Tuning a Minibinder Against SepF

SepF is a cell division protein, and the version used here comes from the TACK group of archaea. The site considered is a set of beta strands and adjoining loops, where hydrophobic side chains lie among charged ones.

The target sequence, which may be one domain of the protein, was: MPLRELSDLEEIKNEIKKGNVLILRVTPLASKSIEDVKRAVNELYEFAESISGDIARLGEERVVICPPNIRIWRENRQVSNKPLPTAA

The starting binder, 89 residues long, was: SNFNGVLAVGARLSSKEKRRVKREVRKIARELGLTVDIVILEREGKNPQVRVILDLEGDRVEILQATSAEEAIRKSRSFLEEVKKEIDN

This is the structural model for those sequences.
């Protein structure tokens, strides 16, 4: 799903609330405004936390967002308390 | 070129098994000359079913569901071999 503008966030949040996993391609928004993509990703991290979902990067151009009860397995030999970086 | 993979596995796989799956799938991709980005999803319960909304205009994304490390590796190999054939045509 391409992230083209900040107003796309409402549709994205609605799809996650339906129980869907979304794979967002952030490149369209990032190529227009790095500030807007940073804001968008931060809002999505806050949203994922608020619903007890999960969020992480997939490669250089994508973000994966999960509804409740689906977790992104993180390869760490020790438990990490930090979320993934918010940069796109 | 770049290929994105999402592996959905049951919560019963250990961290060691998940590391092995990622390692083996990356090894297969290297052997085939492919670049992959892999995310492993864990669903609570026994059925690691997920629905992913795909961008039909974007890069190909594949979702593989498996209940064992061997199944995940086998499905990933079959998938990556098909990707290689498509690129070579």
């Amino acid at each position: 799903m391409p992230l083209r503008e900040l107003s796309d966030l409402e549709e994205i949040k609605n799809e996650i609330k339906k129980g869907n996993v979304l794979i967002l391609r952030v490149t369209p928004l990032a190529s227009k405004s790095i500030e807007d993509v940073k804001r968008a990703v931060n809002e999505l991290y806050e949203f994922a936390e608020s619903i007890s979902g999960d969020i992480a990067r997939l490669g250089e151009e994508r973000v994966v967002i999960c509804p409740p009860n689906i977790r992104i397995w993180r390869e760490n030999r020790q438990v990490s308390n930090k979320p993934l970086p918010t940069a796109a | 070129s770049n290929f994105n993979g999402v592996l959905a596995v049951g919560a019963r796989l250990s961290s060691k098994e998940k590391r092995r799956v990622k390692r083996e799938v990356r090894k297969i991709a290297r052997e085939l000359g492919l670049t992959v980005d892999i995310v492993i999803l864990e669903r609570e319960g026994k059925n690691p079913q997920v629905r992913v909304i795909l961008d039909l205009e974007g890069d190909r994304v594949e979702i593989l569901q498996a209940t064992s490390a061997e199944e995940a590796i086998r499905k990933s190999r079959s998938f990556l071999e098909e990707v290689k054939k498509e690129i070579d045509n």

All structures were computed, and each verdict on binding is a prediction drawn from a modelled interface, not a measurement.

In the starting model, the binder's first strand and the following loop ran alongside the target, with binder Ile40, Glu42 and Glu44 making backbone hydrogen bonds to target Trp73, Arg71 and Asn69, respectively. The binder's first helix rested against target Trp73, while its second and third strands reached target Ile23. A script chose the edits, and each variant was built on, and compared with, the best design so far.

The first variant, L41G, came out far behind in the prediction. Binder Leu41, on the first strand, had nestled against target Val21, Ile70 and Ile72, but with glycine the binder could not be placed reliably. Glycine has no side chain to cover this hydrophobic patch and tends to destabilize strands, so either effect could have contributed.

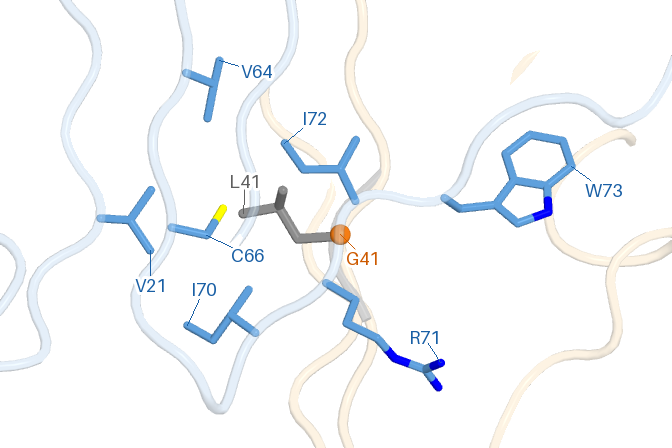
L41G is shown with the old side chain in gray, the new residue in orange and target residues, including Val21, Ile70 and Ile72, in blue. The close-ups each come from a single predicted structure, whose polar contacts are dashed; the text follows the consensus of the predictions, so the two can differ.

With L41Y at the same position, the modelled interface deteriorated, though less severely. Tyrosine still reached target Val21, Ile70 and Ile72, but binder Asn4 lost contact with target Arg62, and binder Glu42 with target Trp73. The patch apparently accommodated a bulky ring with a polar tip less comfortably than it did leucine.

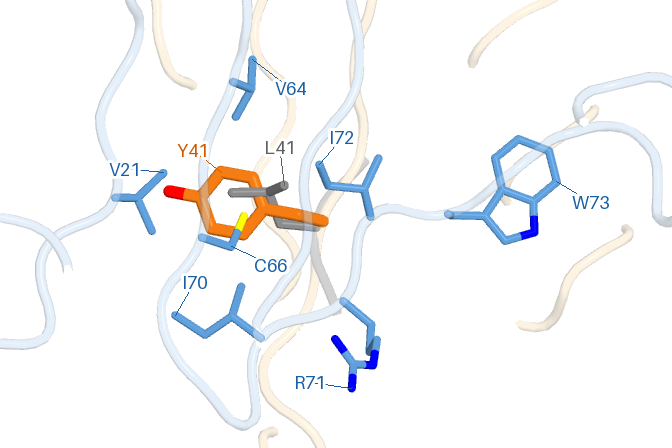
L41Y is shown among target residues including Val21, Cys66, Ile70 and Ile72.

I40D, one position earlier on the strand, fell far behind in the prediction. Binder Ile40 had both lain against target Trp73 and hydrogen-bonded to its backbone, whereas the aspartate variant gave no dependable bound structure. A short, charged side chain is a poor partner for an indole face and a poor strand former, which probably explains the loss.

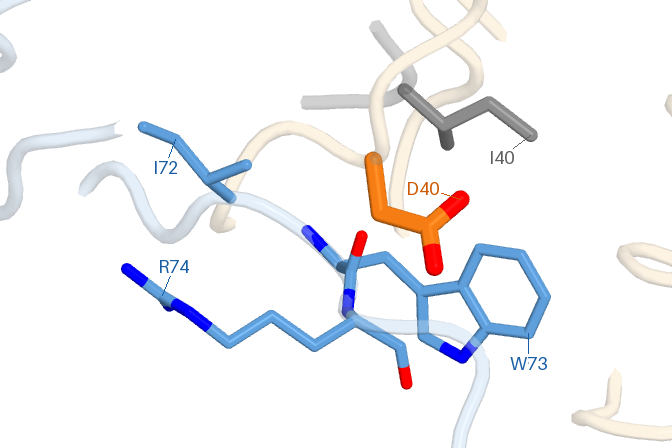
I40D is laid onto the earlier design's pose beside target Ile72, Trp73 and Arg74.

V50Y, on the binder's second strand, made the modelled interface deteriorate sharply. Binder Val50 had touched target Val21 and Ile70, and with tyrosine no convincing arrangement of the complex emerged. The ring may have been too large for the available space.

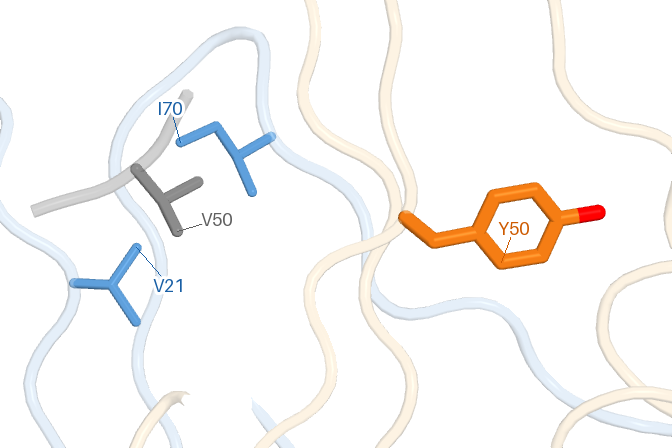
V50Y is superimposed on the earlier design's pose near target Val21 and Ile70.

V50I came out ahead in the prediction and became the best design so far. Unlike the valine, binder Ile50 made no consistent contact with the target, and binder Asn4 also parted from target Arg62. These contacts do not explain the gain. Isoleucine suits strands and might have helped the binder's own packing.

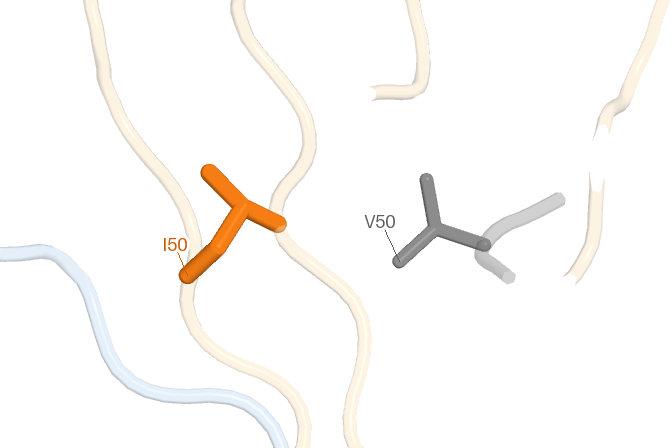
V50I is shown with the old binder laid onto the new pose and no target residue close enough to draw.

When D55E was added on the second strand, the modelled interface improved, and this edit was also carried forward. Binder Asp55 had no persistent partner in the V50I design, but Glu55 lay against target Leu58 and formed a salt bridge with target Arg62. The extra methylene plausibly supplied the necessary reach. The binder also shifted, bringing its Glu44, Ile53 and Val61 against target Arg71, Val64 and Arg62, respectively, while its Asp37 left target Leu58.

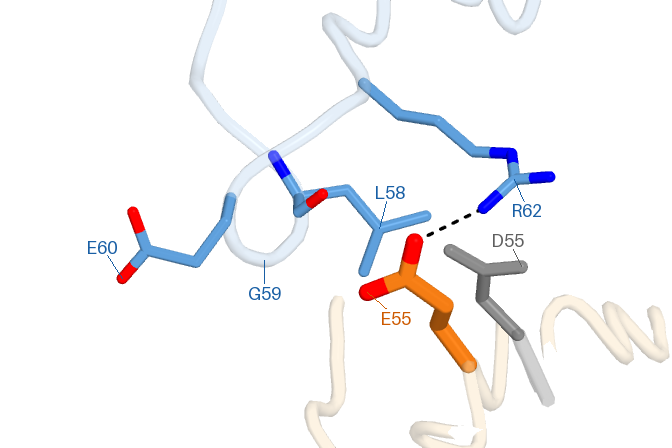
D55E is shown with target Leu58, Gly59, Glu60 and Arg62.

E44K, in the loop after the first strand, landed far behind in the prediction. Binder Glu44 had formed a salt bridge with target Arg71. Lysine preserved the backbone hydrogen bond to target Asn69 and still touched both target residues, but could not pair with a positive charge. The reversal of charge was therefore the likely cause.

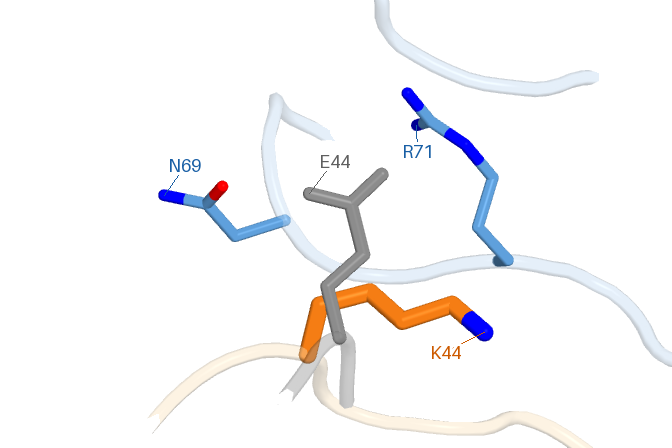
E44K is shown beside target Asn69 and Arg71.

With D37Y, on the first strand, the modelled interface deteriorated greatly. Binder Asp37 had touched target Gly59, and tyrosine did the same, so the contacts leave the result unexplained. Either the added bulk beside a target loop or the lost charge may have mattered.

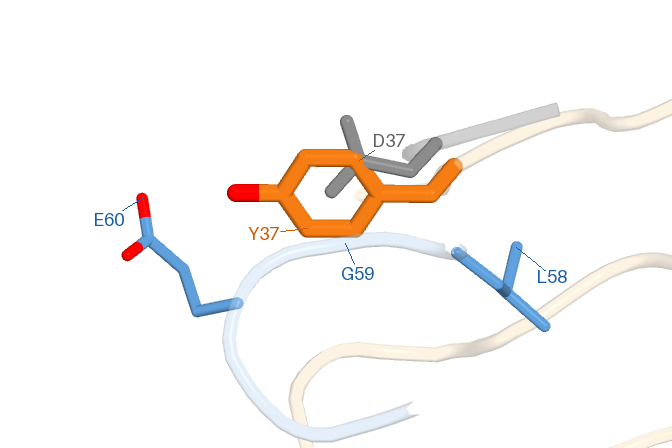
D37Y is shown near target Leu58, Gly59 and Glu60.

A variant combining E44K with I87L came out far behind in the prediction. Binder position 87, in the second helix, had no lasting target contact with either side chain. Binder Lys44 again lacked the salt bridge, and here its positive charge sat close to target Arg71. Since E44K alone had produced a large setback, little could be concluded about I87L.

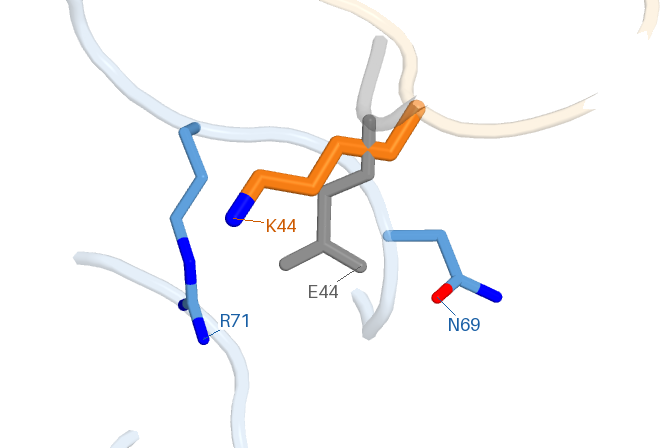
E44K, from the variant also carrying I87L, is shown with target Asn69 and Arg71.

Pairing K22A with E44K also caused a large deterioration of the modelled interface. Binder Lys22, in the first helix, had rested on target Trp73, whereas alanine only grazed target Trp73 and Glu75. Binder Lys44 once more faced the like charge of target Arg71. Shortening the helix side chain may have added a penalty, but the charge reversal could account for the outcome alone.

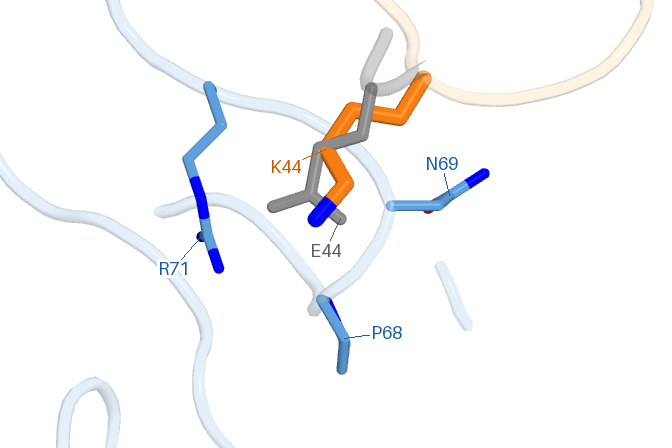
E44K, from the variant also carrying K22A, is shown with target Pro68, Asn69 and Arg71.

E44H left the design far behind in the prediction. Histidine kept the backbone hydrogen bond to target Asn69 and still lay against target Arg71, but the salt bridge and the packing against Asn69 were gone. Because histidine is mostly neutral, this suggested that losing the acid was costly even without introducing a positive charge.

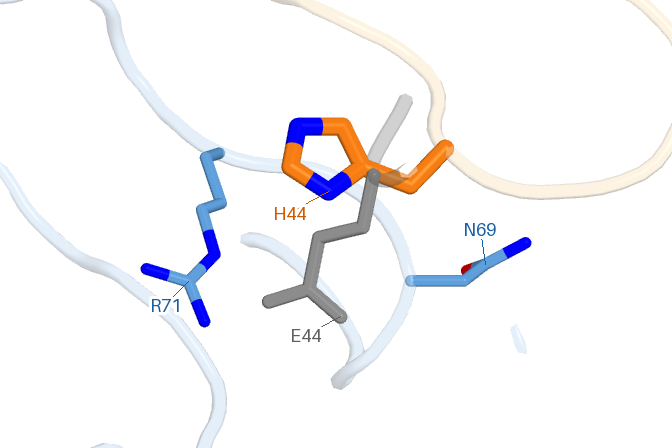
E44H is shown next to target Asn69 and Arg71.

The modelled interface deteriorated with V39A, on the first strand. Binder Val39 had sat against target Leu58, while alanine merely brushed target Leu58 and Ala87. Binder Lys22 gained a hydrogen bond to the backbone of target Ala87, and binder Ile53 reached target Leu58. These additions apparently did not make up for valine's hydrophobic bulk and preference for strands.

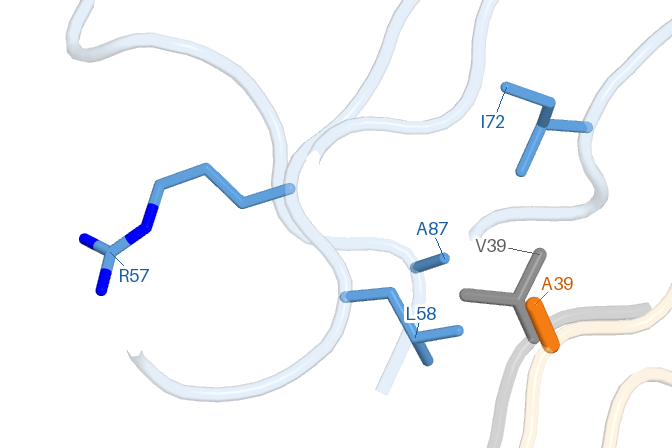
V39A is shown with target Arg57, Leu58, Ile72 and Ala87.

K18Y and R43W together came out behind in the prediction. In the binder's first helix, Tyr18 touched target Trp73 as lysine had. On its first strand, Trp43 settled against target Ile70, where arginine had only skimmed target Asn69 and Ile70. Other contacts appeared, including those of binder Val39 with target Val64 and Ile72, although binder Leu41 lost target Cys66. New contacts thus did not guarantee improvement, and the effects of the two edits could not be separated.

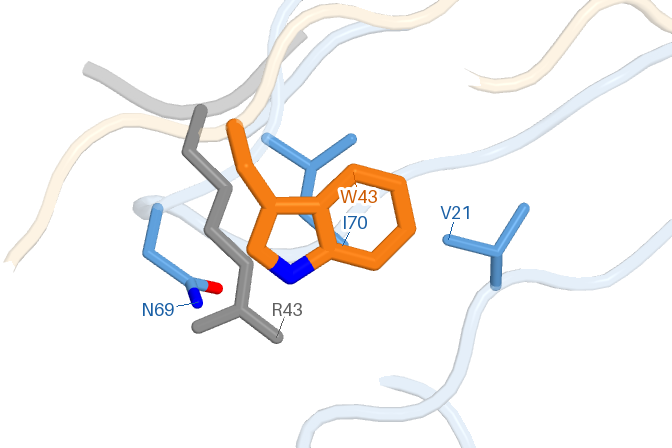
R43W is shown with target Val21, Asn69 and Ile70.

R19K, in the first helix, brought a steep deterioration of the modelled interface. Binder Arg19 had formed a salt bridge with target Glu75. Lysine touched target Trp73 and Glu75 but made no such bridge, despite carrying the same charge. Arginine's longer reach and broad guanidinium group probably fitted this pairing better.

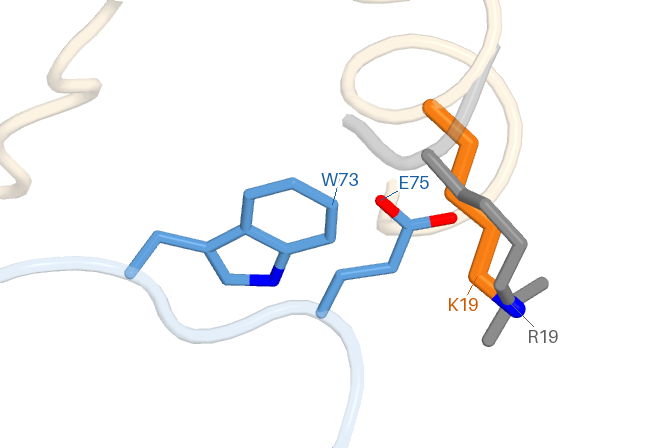
R19K is shown beside target Trp73 and Glu75.

The variant carrying S15K and S76F fell well behind in the prediction, by a large margin. Binder Ser15 had only glanced against target Trp73, and lysine made similarly faint contact with target Trp73 and Asn76. Binder position 76, in the second helix, had no stable target contact before or after. The binder shifted, its Ile53 leaving target Ile23 and Val64 and its Glu55 leaving target Leu58. Those losses may have outweighed gains elsewhere, but could not be assigned to either edit.

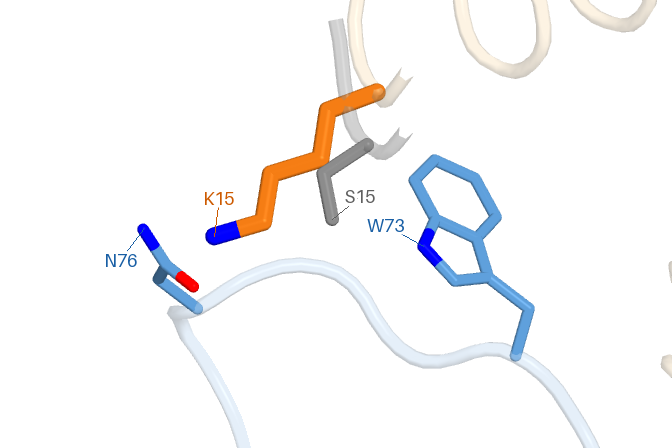
S15K is shown near target Trp73 and Asn76.

With R43G and E44D, the modelled interface deteriorated. Binder position 43 remained in only marginal contact with target Asn69 and Ile70. Binder Asp44 retained the backbone hydrogen bond to target Asn69, but neither touched target Arg71 nor formed a salt bridge with it. Aspartate was probably too short, although a flexible glycine next door could also have contributed.

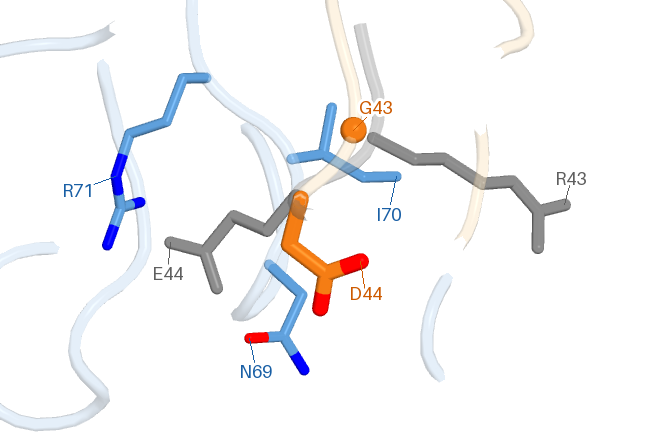
R43G and E44D are shown with target Asn69, Ile70 and Arg71.

K18Q combined with I40F came out far behind in the prediction. Both binder positions still touched target Trp73, and Phe40 kept the backbone hydrogen bond. The binder moved, however, gaining contacts around target Leu58 and Arg62 while its Lys22 lost target Trp73 and its Leu41 lost target Cys66 and Ile70. The larger ring may have displaced the strand, though neither edit was tested alone.

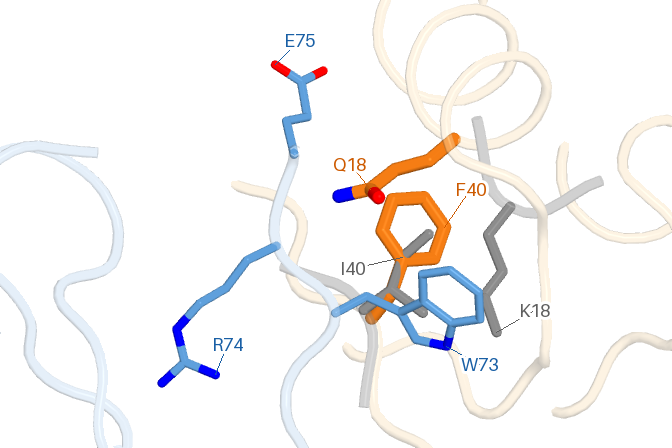
K18Q and I40F are shown with target Trp73, Arg74 and Glu75.

D59E and I63V, both on the third strand, improved the modelled interface and were carried forward together. Binder Asp59 had formed a salt bridge with target Arg62 but also sat near the negative charge of target Glu61. Glu59 showed neither interaction and instead made a backbone hydrogen bond to target Arg62. Binder Ile63 had rested against target Ile23, which valine scarcely reached. Relief of charge repulsion is a plausible explanation, but the gain belonged to the pair.

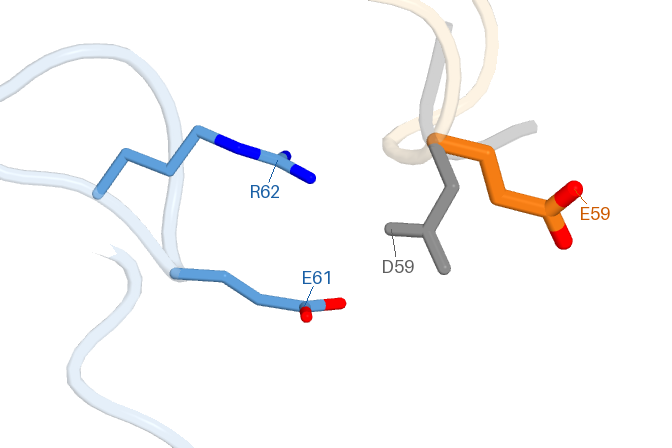
D59E is shown beside target Glu61 and Arg62.

E44G, made on this updated design, dropped far behind in the prediction. Binder Gly44 kept only a light touch on target Asn69, losing the backbone hydrogen bond to it along with the packing and salt bridge to target Arg71. Binder Asp37 also left target Gly59. Glycine removed the acid and probably loosened the loop as well.

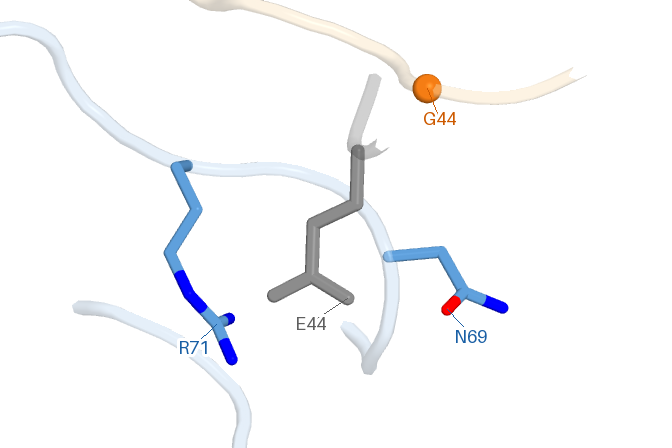
E44G is shown with target Asn69 and Arg71.

The best design overall carried V50I, D55E, D59E and I63V. It came out far ahead of the starting binder in the prediction, and its interface was modelled with confidence.

Its sequence was: SNFNGVLAVGARLSSKEKRRVKREVRKIARELGLTVDIVILEREGKNPQIRVILELEGERVEVLQATSAEEAIRKSRSFLEEVKKEIDN

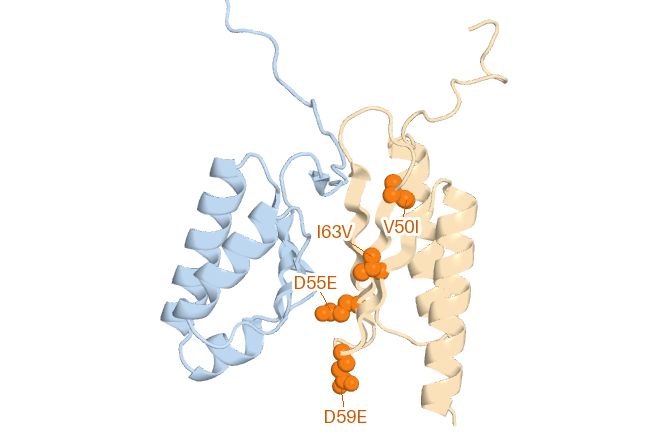
The whole final complex is shown with the target in pale blue, the binder in pale orange and the side chains that differ from the start as orange spheres.

For this target, the predictions favored a binder that paired its backbone with target Asn69, Arg71 and Trp73 and presented medium-sized aliphatic side chains along that strand. Binder Val39 covered target Leu58, binder Ile40 met target Trp73, and binder Leu41 filled the patch formed by target Val21, Cys66, Ile70 and Ile72. Binder Lys18 and Lys22 also lay against target Trp73, and binder Ile53 against target Ile23 and Val64. Isoleucine was preferred at binder position 50, even without a lasting target contact.

Around this core, the predictions favored complementary charges with enough reach: binder Glu44 for target Arg71, binder Glu55 for target Arg62, and binder Arg19 for target Glu75. Binder Glu59 and Val63 were favored as a pair, perhaps by easing repulsion from target Glu61. The binder changes to avoid, according to the models, were shrinking Val39 or Leu41, placing an acid at position 40, introducing tyrosine at positions 37, 41 or 50, and replacing Glu44 or Arg19, where even a shorter residue of the same charge lost the salt bridge.